Q: The target's only tryptophan sits in a helix at the binding site. Which proteins meet there?

A: A Pseudomonas CdiI immunity protein domain-containing protein and an 86-residue helical minibinder. Every structure and outcome here is computed, with nothing measured in a laboratory.

Q: These are the sequences.

Target: MKRQPKLSILRGLLFLFDIDNIDDVEREEMIASKNVNDEAELAELFDMLMRPEFTAYSDSDREWYVDTLIYYLGLEESFDSVFDKLTTYFDGEVEDRRKFMQVLLECLLRYQAEMK

Starting binder: MRRRRRRERKFSKKFRREKIKDILEDFEEIREDDPDLALRLIIRYANSIDKDSDIVSEIVKRRDKTDPEEIAEELIDVLEEEAKKL

The two are predicted to dock like this:
């Protein structure tokens, strides 16, 4: 049974980059060192920090995240409600929130394919 | 590097209190459809708070032996207590 897409799970997923996430100085510096407005650097950041967490979720939950991203990217969703609640270590603002989420979706799809 | 914007946001007690409230609202919405995912997410939120004590780690150690909803309620209590302190 497929669950309804929810922006709230995307806020939960992106908590990995939140300043309240208890991590060591090296992780904080790595997050701050990447230009999240450069697609290649953003994908590297996702590979390093998102991939381990995402692959630990169940198959159904990974599908829920992917389906939620696909659904909202298929609309004219700005994702402001996701980003306005985040307090990240990113150096600078995310300039194109939809592009950020598109790169995220591409990474998550790759992680799922490579888990086979 | 421009670090000032990031640091200015993270120290306000009012901001952090409201952030915990928003986290709990998201948790309640998620638990209606997927209690297991909601539990995983609230564990991560609670661990972010429990850097100086073992309260969250002791709760989480019991998750395989205890009703998941009971574990979730205990973690909600931790987050609500933290919000009161702020």
């Amino acid at each position: 049974m497929k669950r309804q897409p929810k922006l709230s799970i995307l806020r939960g997923l992106l908590f990995l980059f939140d300043i309240d996430n208890i991590d060591d100085v090296e992780r904080e510096e790595m997050i701050a060192s990447k230009n999240v407005n450069d697609e290649a650097e953003l994908a590297e950041l996702f590979d390093m920090l998102m991939r381990p967490e995402f692959t630990a979720y169940s198959d159904s939950d990974r599908e829920w995240y992917v389906d939620t991203l696909i659904y909202y990217l298929g609309l004219e969703e700005s994702f402001d409600s996701v980003f306005d609640k985040l307090t990240t270590y990113f150096d600078g603002e995310v300039e194109d929130r939809r592009k950020f989420m598109q790169v995220l979706l591409e990474c998550l799809l790759r992680y799922q394919a490579e888990m086979k | 590097m421009r670090r000032r914007r990031r640091r200015e946001r993270k120290f306000s007690k009012k901001f952090r209190r409201e952030k915990i409230k928003d986290i709990l609202e998201d948790f309640e919405e998620i638990r209606e459809d997927d209690p297991d995912l909601a539990l995983r997410l609230i564990i991560r939120y609670a661990n972010s708070i429990d850097k100086d004590s073992d309260i969250v780690s002791e709760i989480v150690k019991r998750r395989d032996k205890t009703d998941p909803e009971e574990i979730a309620e205990e973690l909600i209590d931790v987050l609500e207590e933290e919000a009161k302190k702020l």

Is the mutant with R2T and F15Y predicted to bind more tightly than the start?

A: No, about as tightly, so neither substitution is kept. In binder helix 2, Y15 trades contact with target T87 for a hydrogen bond to target D20. Position 2 hardly participates either way.

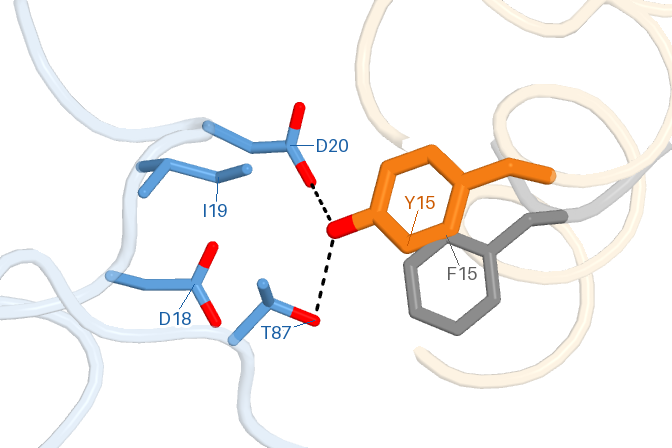
F15Y beside target D20 and T87, with the old side chain gray, the new orange and target residues blue. Here and below, any dashes link polar atoms that lie close in one sampled model; only those that persist from model to model count as bonds in the text.

Q: Evaluate L41F: better, worse or equivalent?

A: A better binder by prediction, and now the working design. Both side chains, in binder helix 3, rest against target G12. Glycine has no side chain, so the larger ring probably fills spare room.

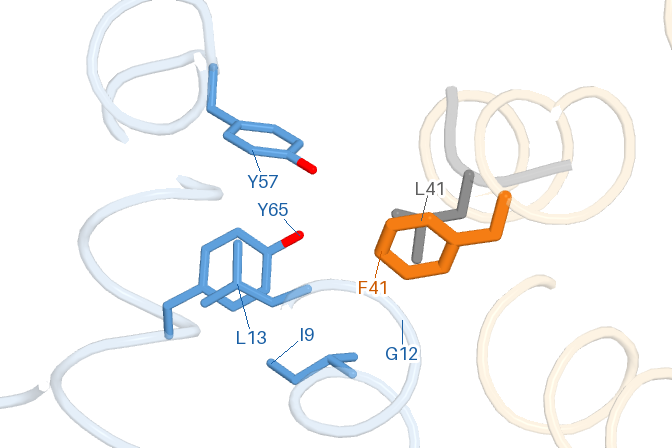
L41F near target G12, Y57 and Y65.

Q: Which way does affinity move with E32Y and L37H?

A: Sharply downward in the prediction, with no reliable placement of the binder. Binder E32 only grazes the target, but L37 lies against target Y57 and W64. Polar histidine may suit those rings poorly, though either substitution could be responsible.

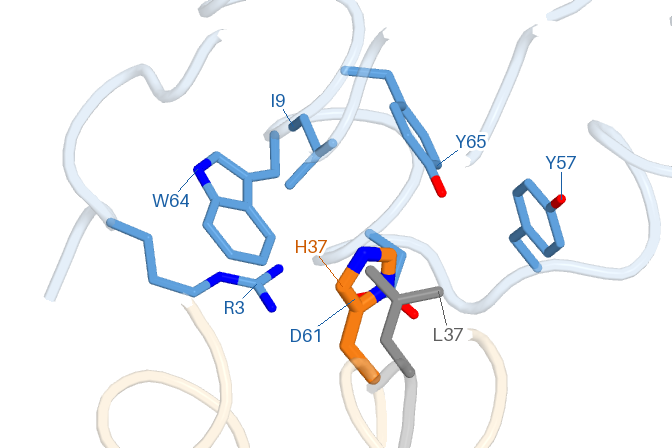
L37H near target Y57, D61 and W64.

Q: Do R3L and L37I reduce binding?

A: Yes, predicted binding falls greatly. Binder L3 makes only glancing contacts. I37 keeps target W64 but exchanges Y57 for D61, perhaps because isoleucine branches closer to the backbone than leucine.

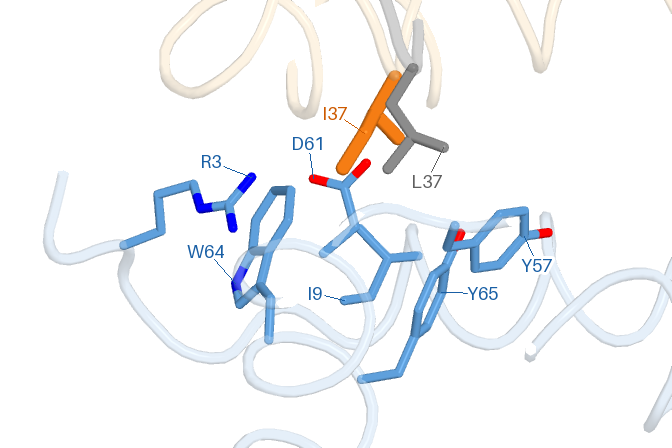
L37I among target Y57, D61 and W64.

Q: Tighter or looser after R6K and L37V?

A: Much looser, as modelled. Binder position 6 loses its hydrogen bond to the backbone of target F90. V37, also branched near the backbone, loses target Y57 just as isoleucine does.

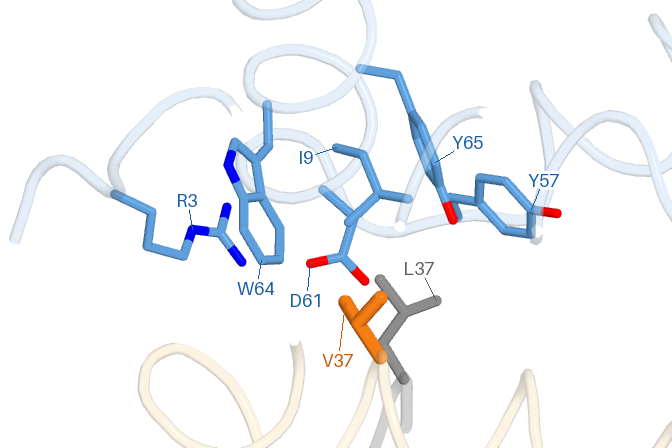
L37V near target Y57, D61 and W64.

Q: True or false: with E32L and L37I, the binder no longer binds as well.

A: True, it is expected to bind far less well, and its position is uncertain. Every mutant replacing binder L37 so far fares badly, implicating that leucine, although each carries another substitution.

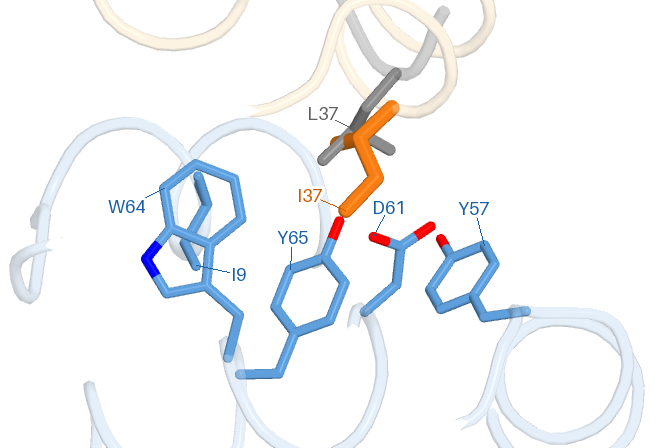
L37I beside target I9, Y57 and W64.

Q: Does the Y45N mutant bind more tightly?

A: No, far less tightly by prediction, with no dependable bound arrangement. In binder helix 3, Y45 touches target F15 and D20. Short, polar asparagine probably cannot cover that phenylalanine.

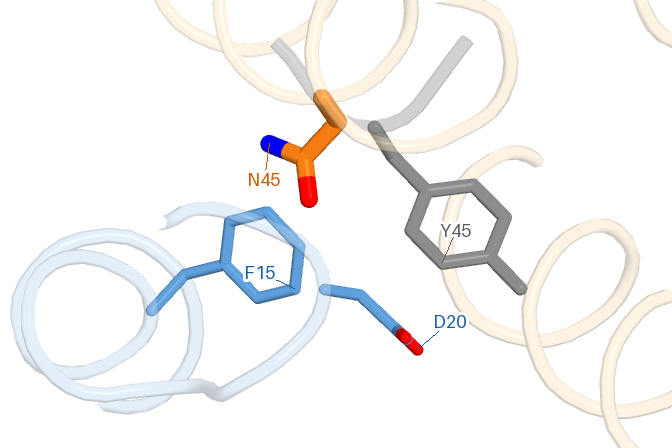
Y45N near target F15 and D20.

Q: How do E29D and D34H rate?

A: Much worse in the prediction, which settles on no trustworthy complex. Binder E29 hydrogen-bonds to target K6 and S8, while loop residue D34 pairs with target R3. Shortening one acid and removing the other could each disrupt this polar network.

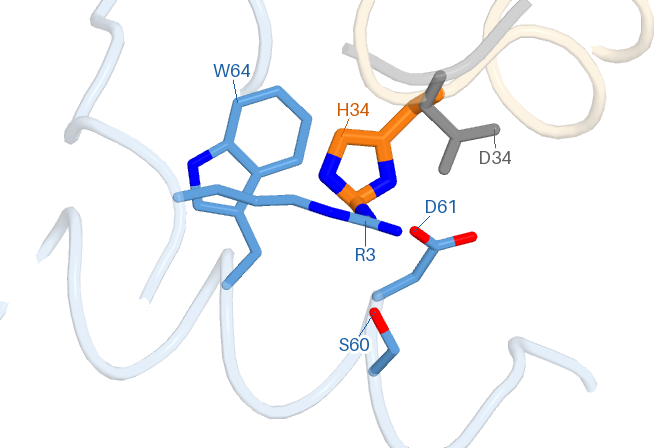
D34H near target R3, D61 and W64.

Q: Where does affinity go with R6I and Y45R?

A: Predicted affinity stays about level, and the working design stands. Binder I6 touches target I19 instead of bonding to the F90 backbone. R45 still covers target F15, suggesting that a long side chain can substitute for the ring.

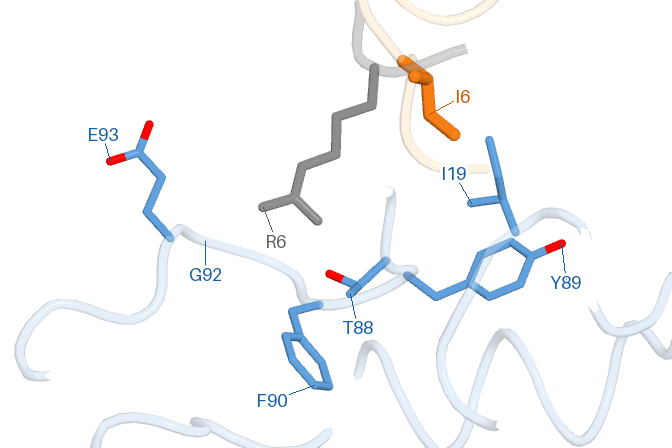
R6I near target I19, Y89 and F90.

Q: Does D26N weaken binding?

A: Yes, greatly, according to the prediction. In binder helix 2, N26 still touches target S8 but loses the salt bridge to target R11. The two side chains have similar shapes, so charge is the likely cause.

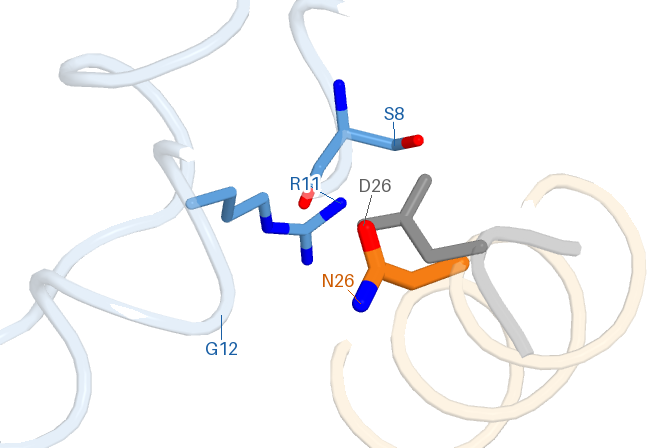
D26N beside target S8 and R11.

Q: Is binding tighter or looser with K51E and D77S?

A: Tighter, as computed, and both join the working design. Neither new residue, in a binder loop and helix 5 respectively, steadily touches the target. Binder R7 gains contact with target I19, but the contacts offer no clear explanation.

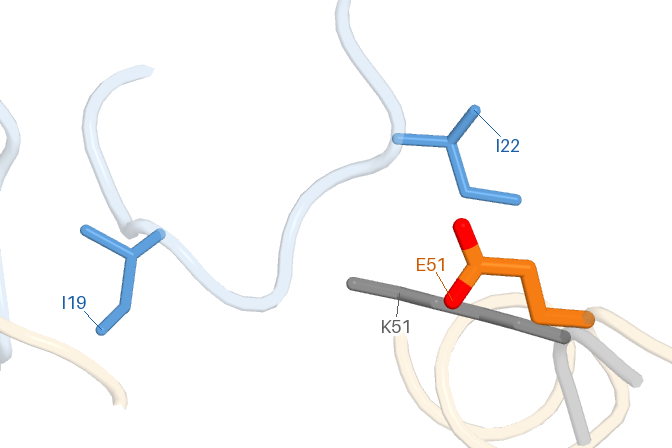
K51E near target I19 and I22.

Q: True or false: R9L and F15H leave the binder binding less well.

A: False; predicted binding improves, and both are kept. In binder helix 1, L9 adds nonpolar contact with target I19 and T87, where arginine has no steady partner. H15 retains target T87 and hydrogen-bonds to D20. Either or both may help.

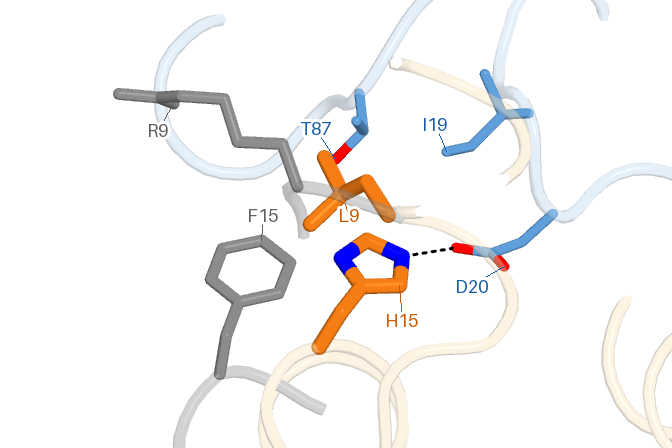
R9L and F15H near target I19, D20 and T87.

Q: Does the mutant with R6G and K10E bind more tightly?

A: No, modelled binding is far weaker. Binder position 6 loses target I19 and Y89, and position 10 loses its hydrogen bond to the I19 backbone. Glycine can destabilize helices, and the acidic target loop may repel glutamate.

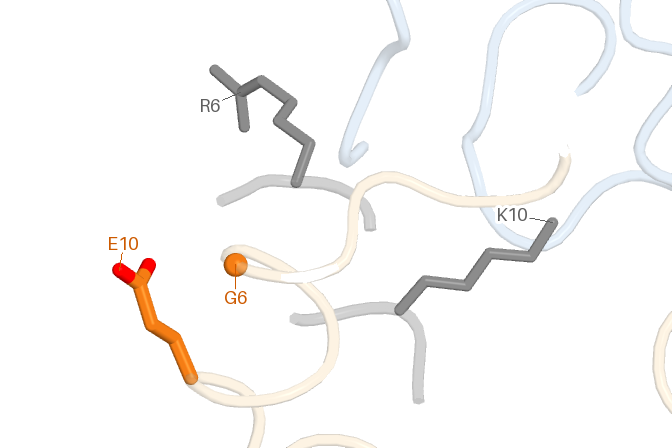
R6G and K10E, with the old binder laid onto the new pose and no target residue close enough to draw.

Q: Evaluate H15N with F41H.

A: A much worse binder, by prediction. Binder N15 loses target D20 and T87. H41 stays against target G12 and adds a hydrogen bond to Y65, which may poorly repay placing a polar ring there. Their effects cannot be separated.

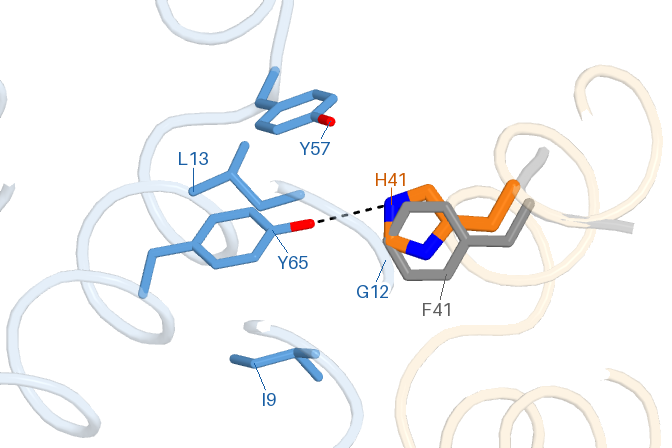
F41H near target G12 and Y65.

Q: Which direction does affinity take with R6K and S48A?

A: Upward in the prediction, and both enter the working design. Binder K6 keeps target I19 and Y89 and hydrogen-bonds to the T88 and F90 backbones. In helix 3, A48 exchanges a bond to the target D20 backbone for contact with N21 and I22. This suggests L37V drives the earlier loss with R6K, though the backgrounds differ.

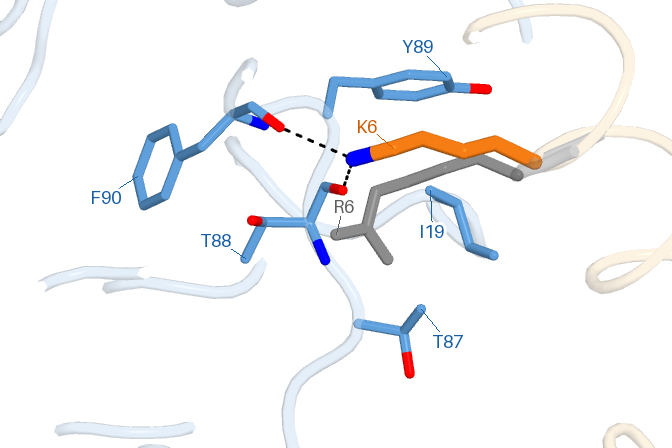
R6K beside target I19, T88, Y89 and F90.

Q: Do H15Y and R44K reduce binding?

A: Yes, the expected drop is large. Binder Y15 still bonds to target D20. K44 keeps target F15 and gains a salt bridge to E53, but loses arginine's hydrogen bond to the G12 backbone. Tyrosine's earlier tolerance at 15 points tentatively to R44K.

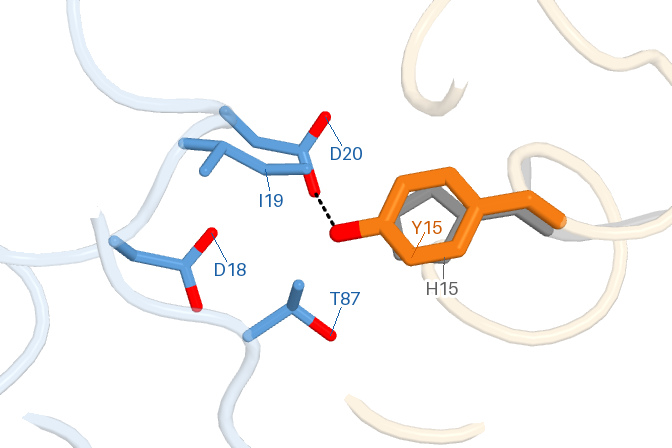
H15Y near target I19 and D20.

Q: Tighter or looser after F11Y and D22N?

A: Neither, really, as predicted, so neither is kept. Binder Y11 adds a hydrogen bond to target D23, and N22 touches target K85 as aspartate does. That charge appears dispensable here.

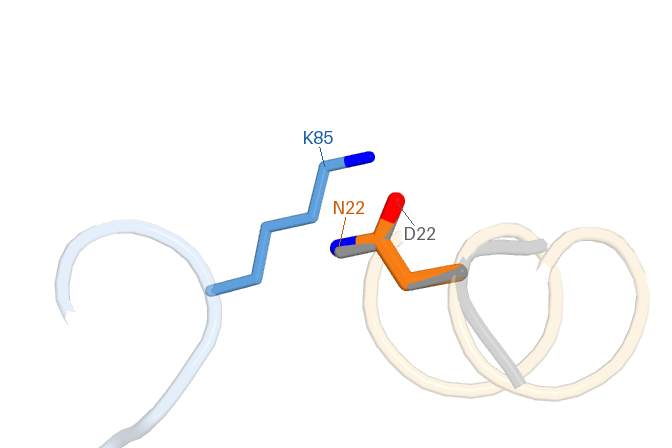
D22N beside target K85.

Q: Which design is best overall?

A: The one carrying R6K, R9L, F15H, L41F, S48A, K51E and D77S. It is predicted to bind far better than the start, with a confidently modelled interface.

Final binder: MRRRRKRELKFSKKHRREKIKDILEDFEEIREDDPDLALRFIIRYANAIDEDSDIVSEIVKRRDKTDPEEIAEELISVLEEEAKKL

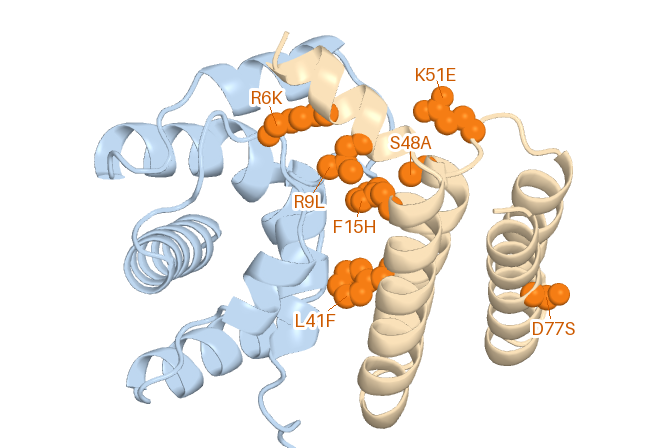
The final complex, with the target pale blue, the binder pale orange and side chains differing from the start as orange spheres.

Q: What does this target want from a binder?

A: The predictions favor a nonpolar center: binder I30 and L37 against target W64, F41 over target G12, and a long or aromatic residue at 45 covering target F15. Around it, they favor binder D26 paired with target R11 and, less certainly, E29, D34 and R44 keeping their polar partners.

Along the target's loops, the favored set is binder K6, L9 and K10 around target I19, H15 at target D20, and a small A48 beside target I22, though these gains come from paired substitutions.

The predictions argue against neutralizing binder D26 or putting a short polar residue at 45. From paired substitutions, they also caution against replacing L37, histidine at 41, and glycine at 6 with glutamate at 10.